# Shaping a minibinder against 2-oxoacid:acceptor oxidoreductase

This site on 2-oxoacid:acceptor oxidoreductase mixes greasy helical side chains with cysteine-containing loops whose backbone is exposed. A binder must cover the nonpolar surface while compensating any polar groups it takes away from water.

Target sequence: MGKYLVKFDKDRCKSCDLCVSVCPKKILRIDPDQMNLKGFHPADIFDQGACIGCAQCAMICPDSVISVYRIDVD

Starting minibinder, 71 residues: SEYAMEAMIKRVVAKYKSLSYVERVMQNTRRILDEINKEAEKEDTPQLRMRRMFAHKLLRLFSEKRAKMLN

This is the structural model for those sequences.
Amino acid sequence: MGKYLVKFDKDRCKSCDLCVSVCPKKILRIDPDQMNLKGFHPADIFDQGACIGCAQCAMICPDSVISVYRIDVD
Amino acid sequence: SEYAMEAMIKRVVAKYKSLSYVERVMQNTRRILDEINKEAEKEDTPQLRMRRMFAHKLLRLFSEKRAKMLN
Repeated sequence: MGKYLVKFDKDRCKSCDLCVSVCPKKILRIDPDQMNLKGFHPADIFDQGACIGCAQCAMICPDSVISVYRIDVD
Repeated sequence: SEYAMEAMIKRVVAKYKSLSYVERVMQNTRRILDEINKEAEKEDTPQLRMRRMFAHKLLRLFSEKRAKMLN
């Protein structure tokens, strides 16, 4: 069973909430305490360990903010 | 379930109001689908099959929306 890393290019995010809505584990949020360089609250993940690597968030993002990587470390 | 996944995608599709955003999602999805297929050549897993199913449904429903927006 592999582990996954979700990375965000936060300065591309426009706070559309779409990635949050498609996450089957409900571990993404728009972080109201952060602001990116364009003045938007960016998407973030609050439980990386729960990610199942489905990449639904990366597919749906219209601003190409999200990348999902598989990492297997013994 | 497959029905719940399609219903969710339909709700998401309804939120896209710009042709350029629709086209970006389709482009992202085609790219990720290519990556899924390459990974599956080494070892196809239930998880990769689920991702592939989602990607195909996304492409179909967004393609339908794109077609309506062009008419």

All structures and binding outcomes here are computed predictions, not measurements. Each round makes its substitutions in the reference, the best design so far.

## Round 1: R51L

Is R51L predicted to be good or bad for binding?

Prediction: Very bad. R51, in binder helix 3, hydrogen-bonds to the backbone of target G53 and rests against C54. With leucine, the binder cannot be placed reliably. This loop probably suits a polar neighbour, and leucine's side chain cannot hydrogen-bond.

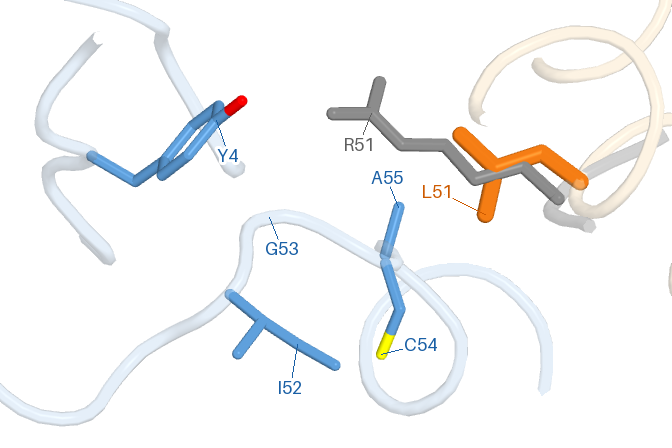
R51L beside target G53 and C54, with the old side chain gray, the new one orange and target residues blue. Here and below, any dashes link polar atoms that lie close in one sampled model; only those that persist from model to model count as bonds in the text.

## Round 2: A55Y

Is the A55Y variant expected to hold the target as well as before?

Prediction: No, far less well. Binder A55, in helix 3, lies against target M59, and the tyrosine variant finds no convincing binding position. A space that fits a methyl group likely cannot take a ring.

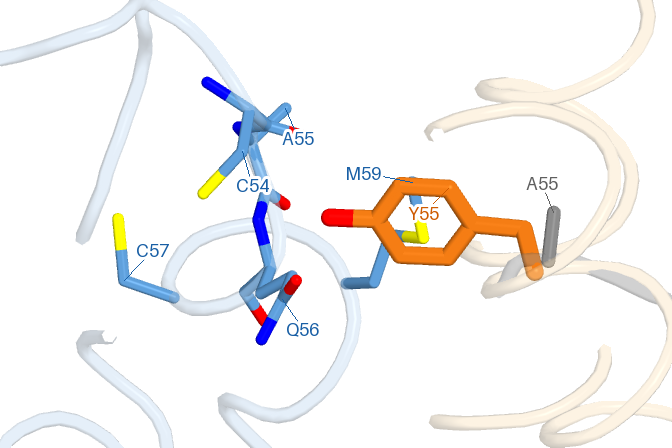
A55Y laid onto the earlier design's pose, near target C54, Q56 and M59.

## Round 3: K15I

What is the computed consequence of K15I?

Prediction: Reduced binding. K15, in binder helix 1, leans on target L18, which isoleucine only grazes, perhaps because it is shorter. New contacts from binder V25 to target P62 and binder R51 to target A55 do not compensate.

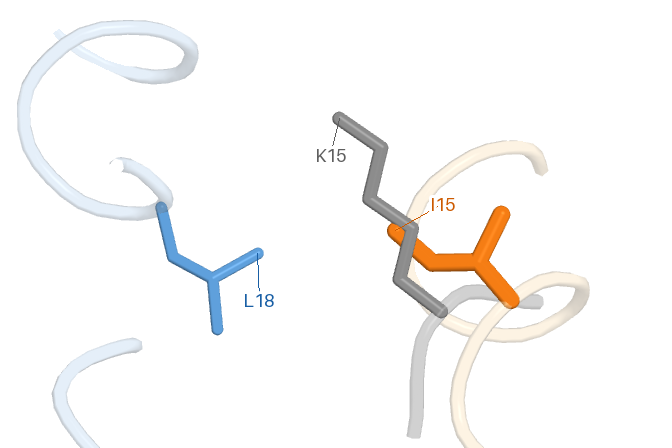
K15I beside target L18.

## Round 4: A55Q

How does A55Q compare with the reference in predicted affinity?

Prediction: It falls far short. Replacing the alanine that meets target M59 again leaves no dependable pose. Flexible, polar glutamine fares like aromatic tyrosine, suggesting that size is the problem.

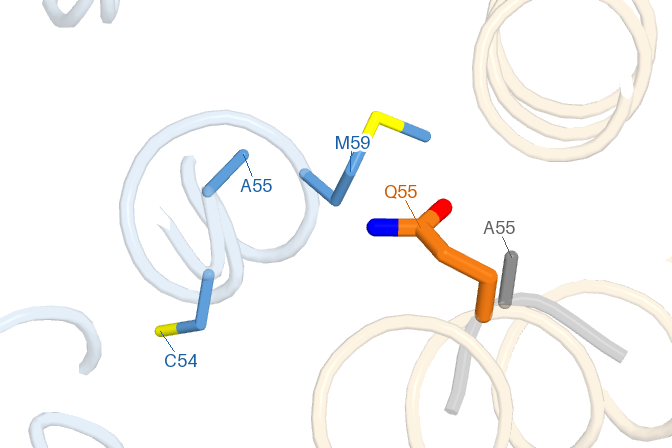
Binder substitution A55Q near target C54, A55 and M59.

## Round 5: R24K and Q47E

Are R24K and Q47E together good or bad for modelled binding?

Prediction: Neither. In binder helix 2, lysine keeps arginine's charge and its contact with target P62. In helix 3, Q47 hydrogen-bonds to target Y4 and the I52 backbone, whereas glutamate hardly reaches either. Binder M50 gains contact with target C54, so those bonds may be dispensable or their loss offset. Neither substitution is kept.

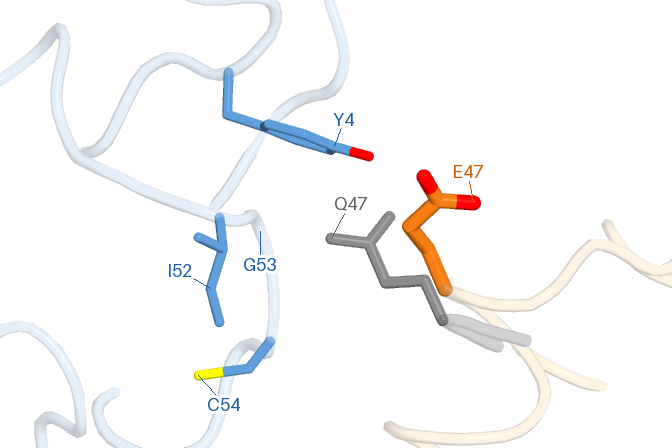
Q47E beside target Y4 and I52.

## Round 6: V12M

Is the V12M variant predicted to hold on as well as before?

Prediction: Yes, about as well. V12, in binder helix 1, touches target I60, and the longer methionine also reaches S21 and V22. However, binder K15 loses target L18 and binder Q47 loses its hydrogen bond to target Y4. The changes may cancel, and valine stays.

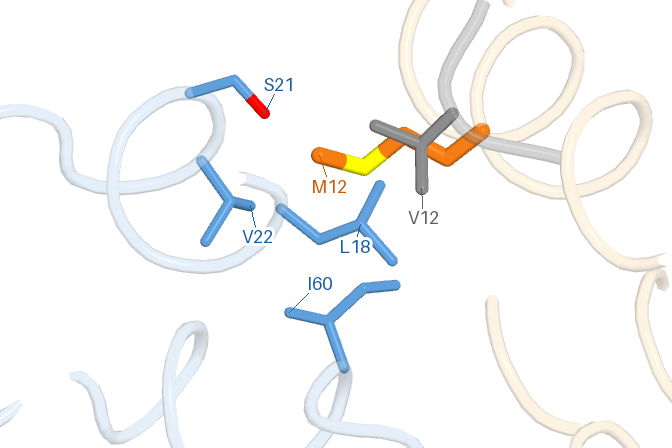
V12M among target S21, V22 and I60.

## Round 7: F54D

What is F54D expected to do to binding?

Prediction: Reduce it. F54, in binder helix 3, covers target Q56 and M59. With aspartate, the binder's placement becomes uncertain, plausibly because a broad nonpolar face gives way to a charge that is costly to bury.

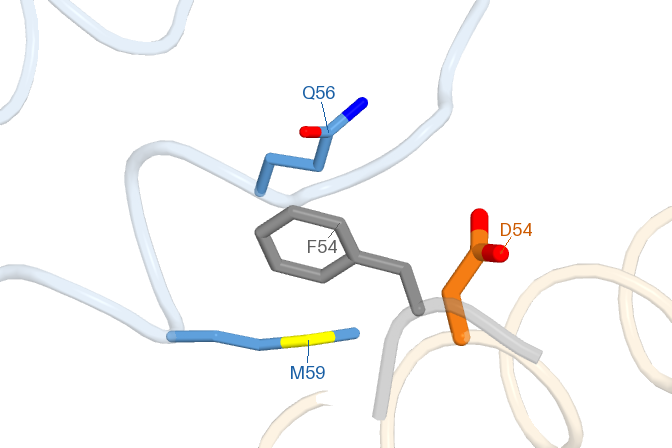
F54D beside target Q56 and M59.

## Round 8: R51N

How does the computed affinity of R51N compare with the reference?

Prediction: It far outperforms the reference. Asparagine stays against target C54, though arginine's bond to the G53 backbone goes, as does the bond from binder Q47 to target Y4. Binder T29 now meets target M59, and binder I32 meets target A55. A compact side chain that, unlike leucine, remains polar may let helix 2 settle closer. R51N is carried forward.

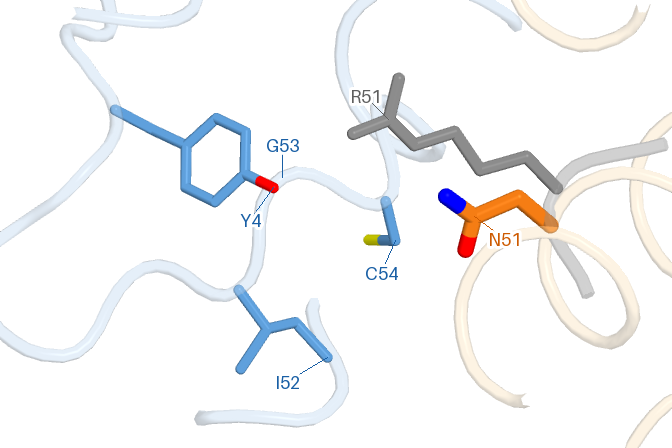
R51N beside target G53 and C54.

## Round 9: R24Q and K68R

Good or bad for predicted binding: R24Q with K68R?

Prediction: Good. In the reference, binder R24 hydrogen-bonds to the backbone of target P62. Glutamine instead lies against that proline and bonds to target S64, while binder N28 gains a bond to the target M59 backbone. Position 68, in binder helix 3, makes no lasting target contact with either residue. R24Q is thus the likelier contributor, but it is not tested alone. Both enter the reference.

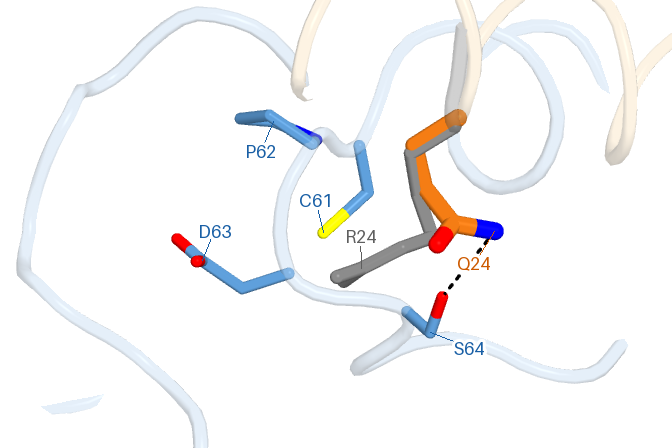
R24Q beside target P62 and S64.

## Round 10: Y21I

Does the modelled Y21I variant hold the target as well as before?

Prediction: No, much less well. Both residues, in binder helix 2, touch target P62. Elsewhere, binder K15 loses target L18, binder Y16 loses P62 and binder Q24 loses its bond to S64, although binder V12 and F62 gain target I60. The branched isoleucine may shift how the binder sits on this loop.

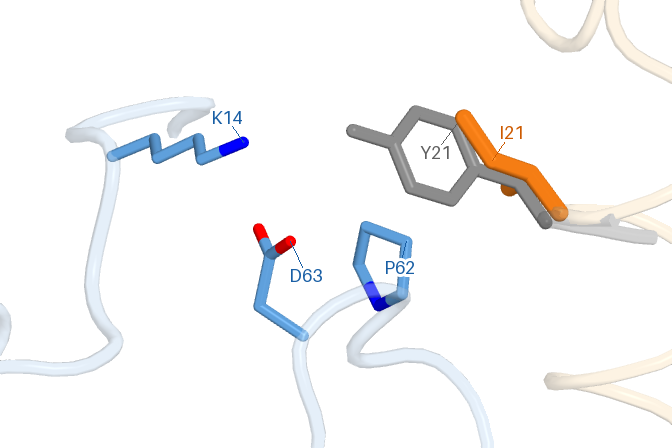
Y21I near target K14, P62 and D63.

## Round 11: T29L

What binding consequence is predicted for T29L?

Prediction: Greatly reduced binding. Threonine and leucine both meet target M59 from binder helix 2. Binder V12 and Y16 gain target I60, and binder K15 bonds to target S21, but binder Q24 loses target P62 and S64, and binder V25 loses I60. The extra bulk may lever helix 2 away.

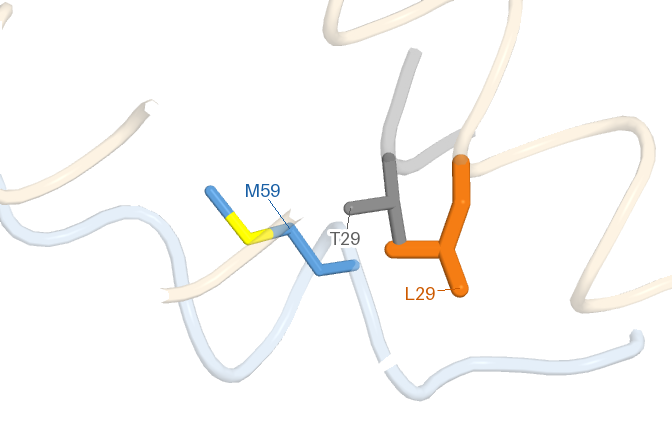
T29L beside target M59.

## Round 12: N51D and A55M

How does N51D with A55M compare in expected affinity?

Prediction: It falls far short of the reference. There, binder N51 touches target C54 and now bonds to the G53 backbone, while binder A55 meets target M59. The variant docks differently: aspartate contacts target I52 and forms a salt bridge with K25, and methionine lies against target I52 and C54. Crowding at binder position 55 would fit earlier rounds, but the two effects cannot be separated.

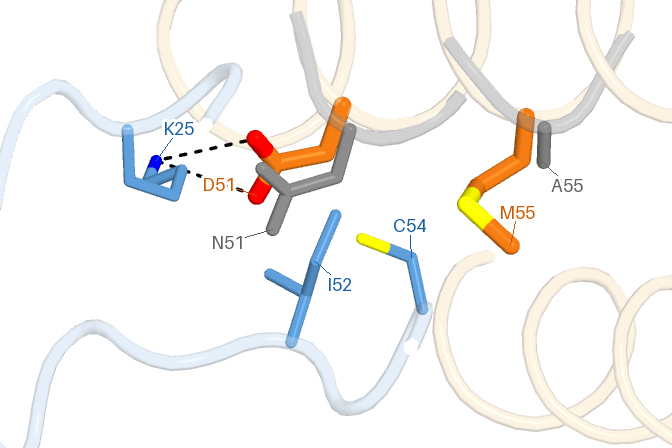
N51D and A55M near target K25, I52 and C54, with the old binder laid onto the new pose.

## Round 13: Y16F

Is Y16F good or bad for computed binding?

Prediction: Good. Y16, in a binder loop, rests on target L18 and P62 and hydrogen-bonds to the I60 backbone. Phenylalanine gives up that bond but keeps both ring contacts. Binder V12 and F62 gain target I60, while binder K15 loses L18. Removing the hydroxyl may allow a snugger nonpolar fit. Y16F is carried forward.

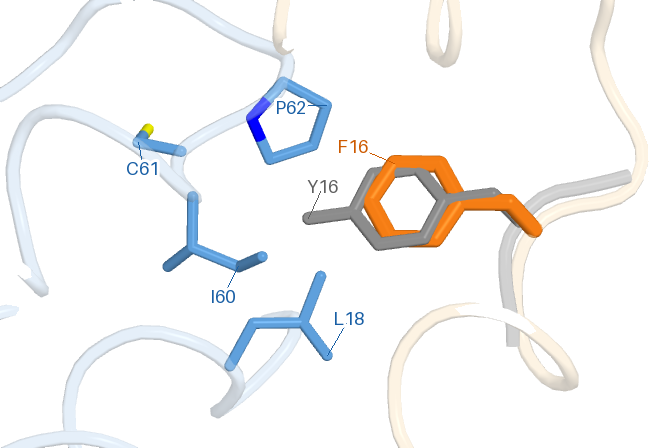
Y16F among target L18, I60 and P62.

## Round 14: Y21D and F62L

With Y21D and F62L, is the binder expected to hold on as well as before?

Prediction: Yes, about as well. Binder Y21 here bonds to target K14 and touches P62. Aspartate keeps only the proline contact and sits near the like charge of target D63. In binder helix 3, leucine loses F62's contact with target I60, and binder N28 also drops a bond to the target A58 backbone. Binder K15, F16 and V25 gain target L18, I60 and P62 respectively, but the contacts do not clearly explain why aspartate is tolerated when isoleucine is not. The reference stays.

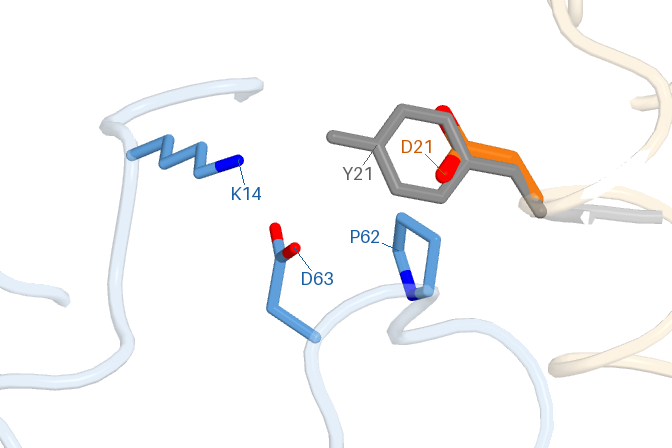
Y21D near target K14, P62 and D63.

## Round 15: F54A

What is the modelled effect of F54A?

Prediction: Greatly reduced binding. Where phenylalanine covers target Q56 and M59, alanine merely brushes Q56. Binder L58 also loses target I60, though binder T29 gains M59. Together with F54D, this suggests that the ring's broad surface matters.

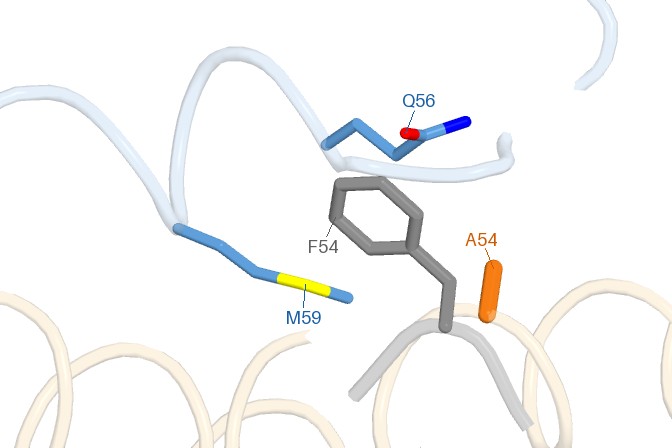
F54A beside target Q56 and M59.

## Round 16: V25W

Where does V25W stand against the reference in predicted affinity?

Prediction: Far below it. V25, in binder helix 2, touches target I60. Tryptophan adds target L18, C61 and P62 and bonds to the I60 backbone. Binder V12 and N51 gain interactions too, but binder F16 loses target L18, binder Y21 its bond to K14, and binder Q24 its contact with P62. The large ring seems to displace well-placed neighbours.

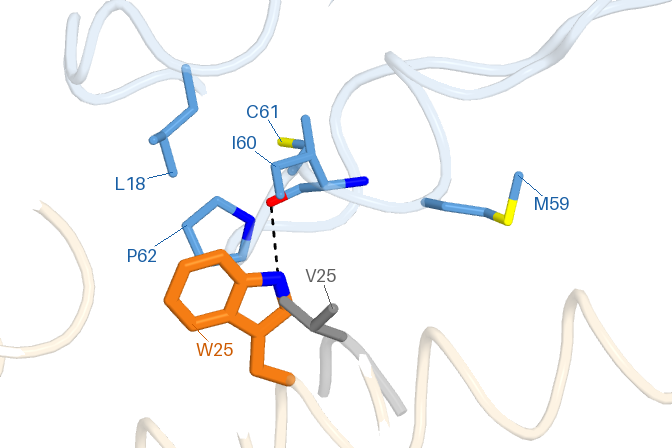
V25W among target L18, I60, C61 and P62.

## What does this target want from a binder?

The best design in the series carries Y16F, R24Q, R51N and K68R. It is predicted to bind far better than the start, with a confidently modelled interface.

Its sequence: SEYAMEAMIKRVVAKFKSLSYVEQVMQNTRRILDEINKEAEKEDTPQLRMNRMFAHKLLRLFSEKRARMLN

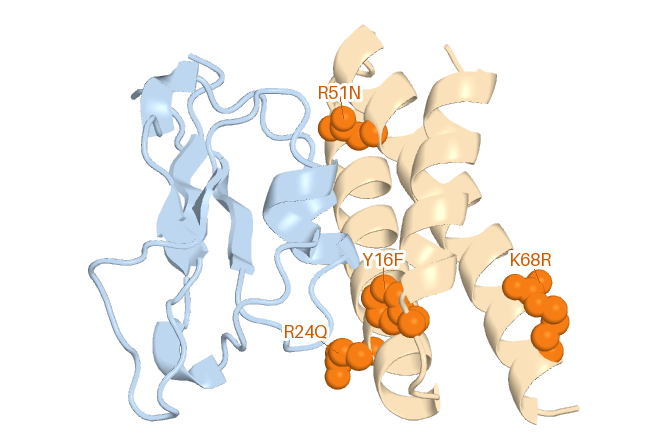
The final complex, with the target pale blue, the binder pale orange and side chains that differ from the start as orange spheres.

The predictions favor nonpolar cover over target M59 and I60, supplied by binder V12, V25, I32, F54, A55, L58 and F62, with binder M8 on target V22 alongside. They favor phenylalanine at binder positions 16 and 54, and small residues at 25, 29 and especially 55.

Around that patch, they favor neutral amides on the binder: N51 beside target C54, N28 bonding to the target backbone and, less certainly, Q24 at target S64. Binder Y21 meets target K14 and P62, and binder E39 pairs with target R70, although E39, like N28, is never varied.

The predictions argue against bulk at binder positions 25, 29 and 55, removal of the F54 ring, leucine at 51 and isoleucine at 15 or 21. An added contact is best judged alongside what it costs its neighbours.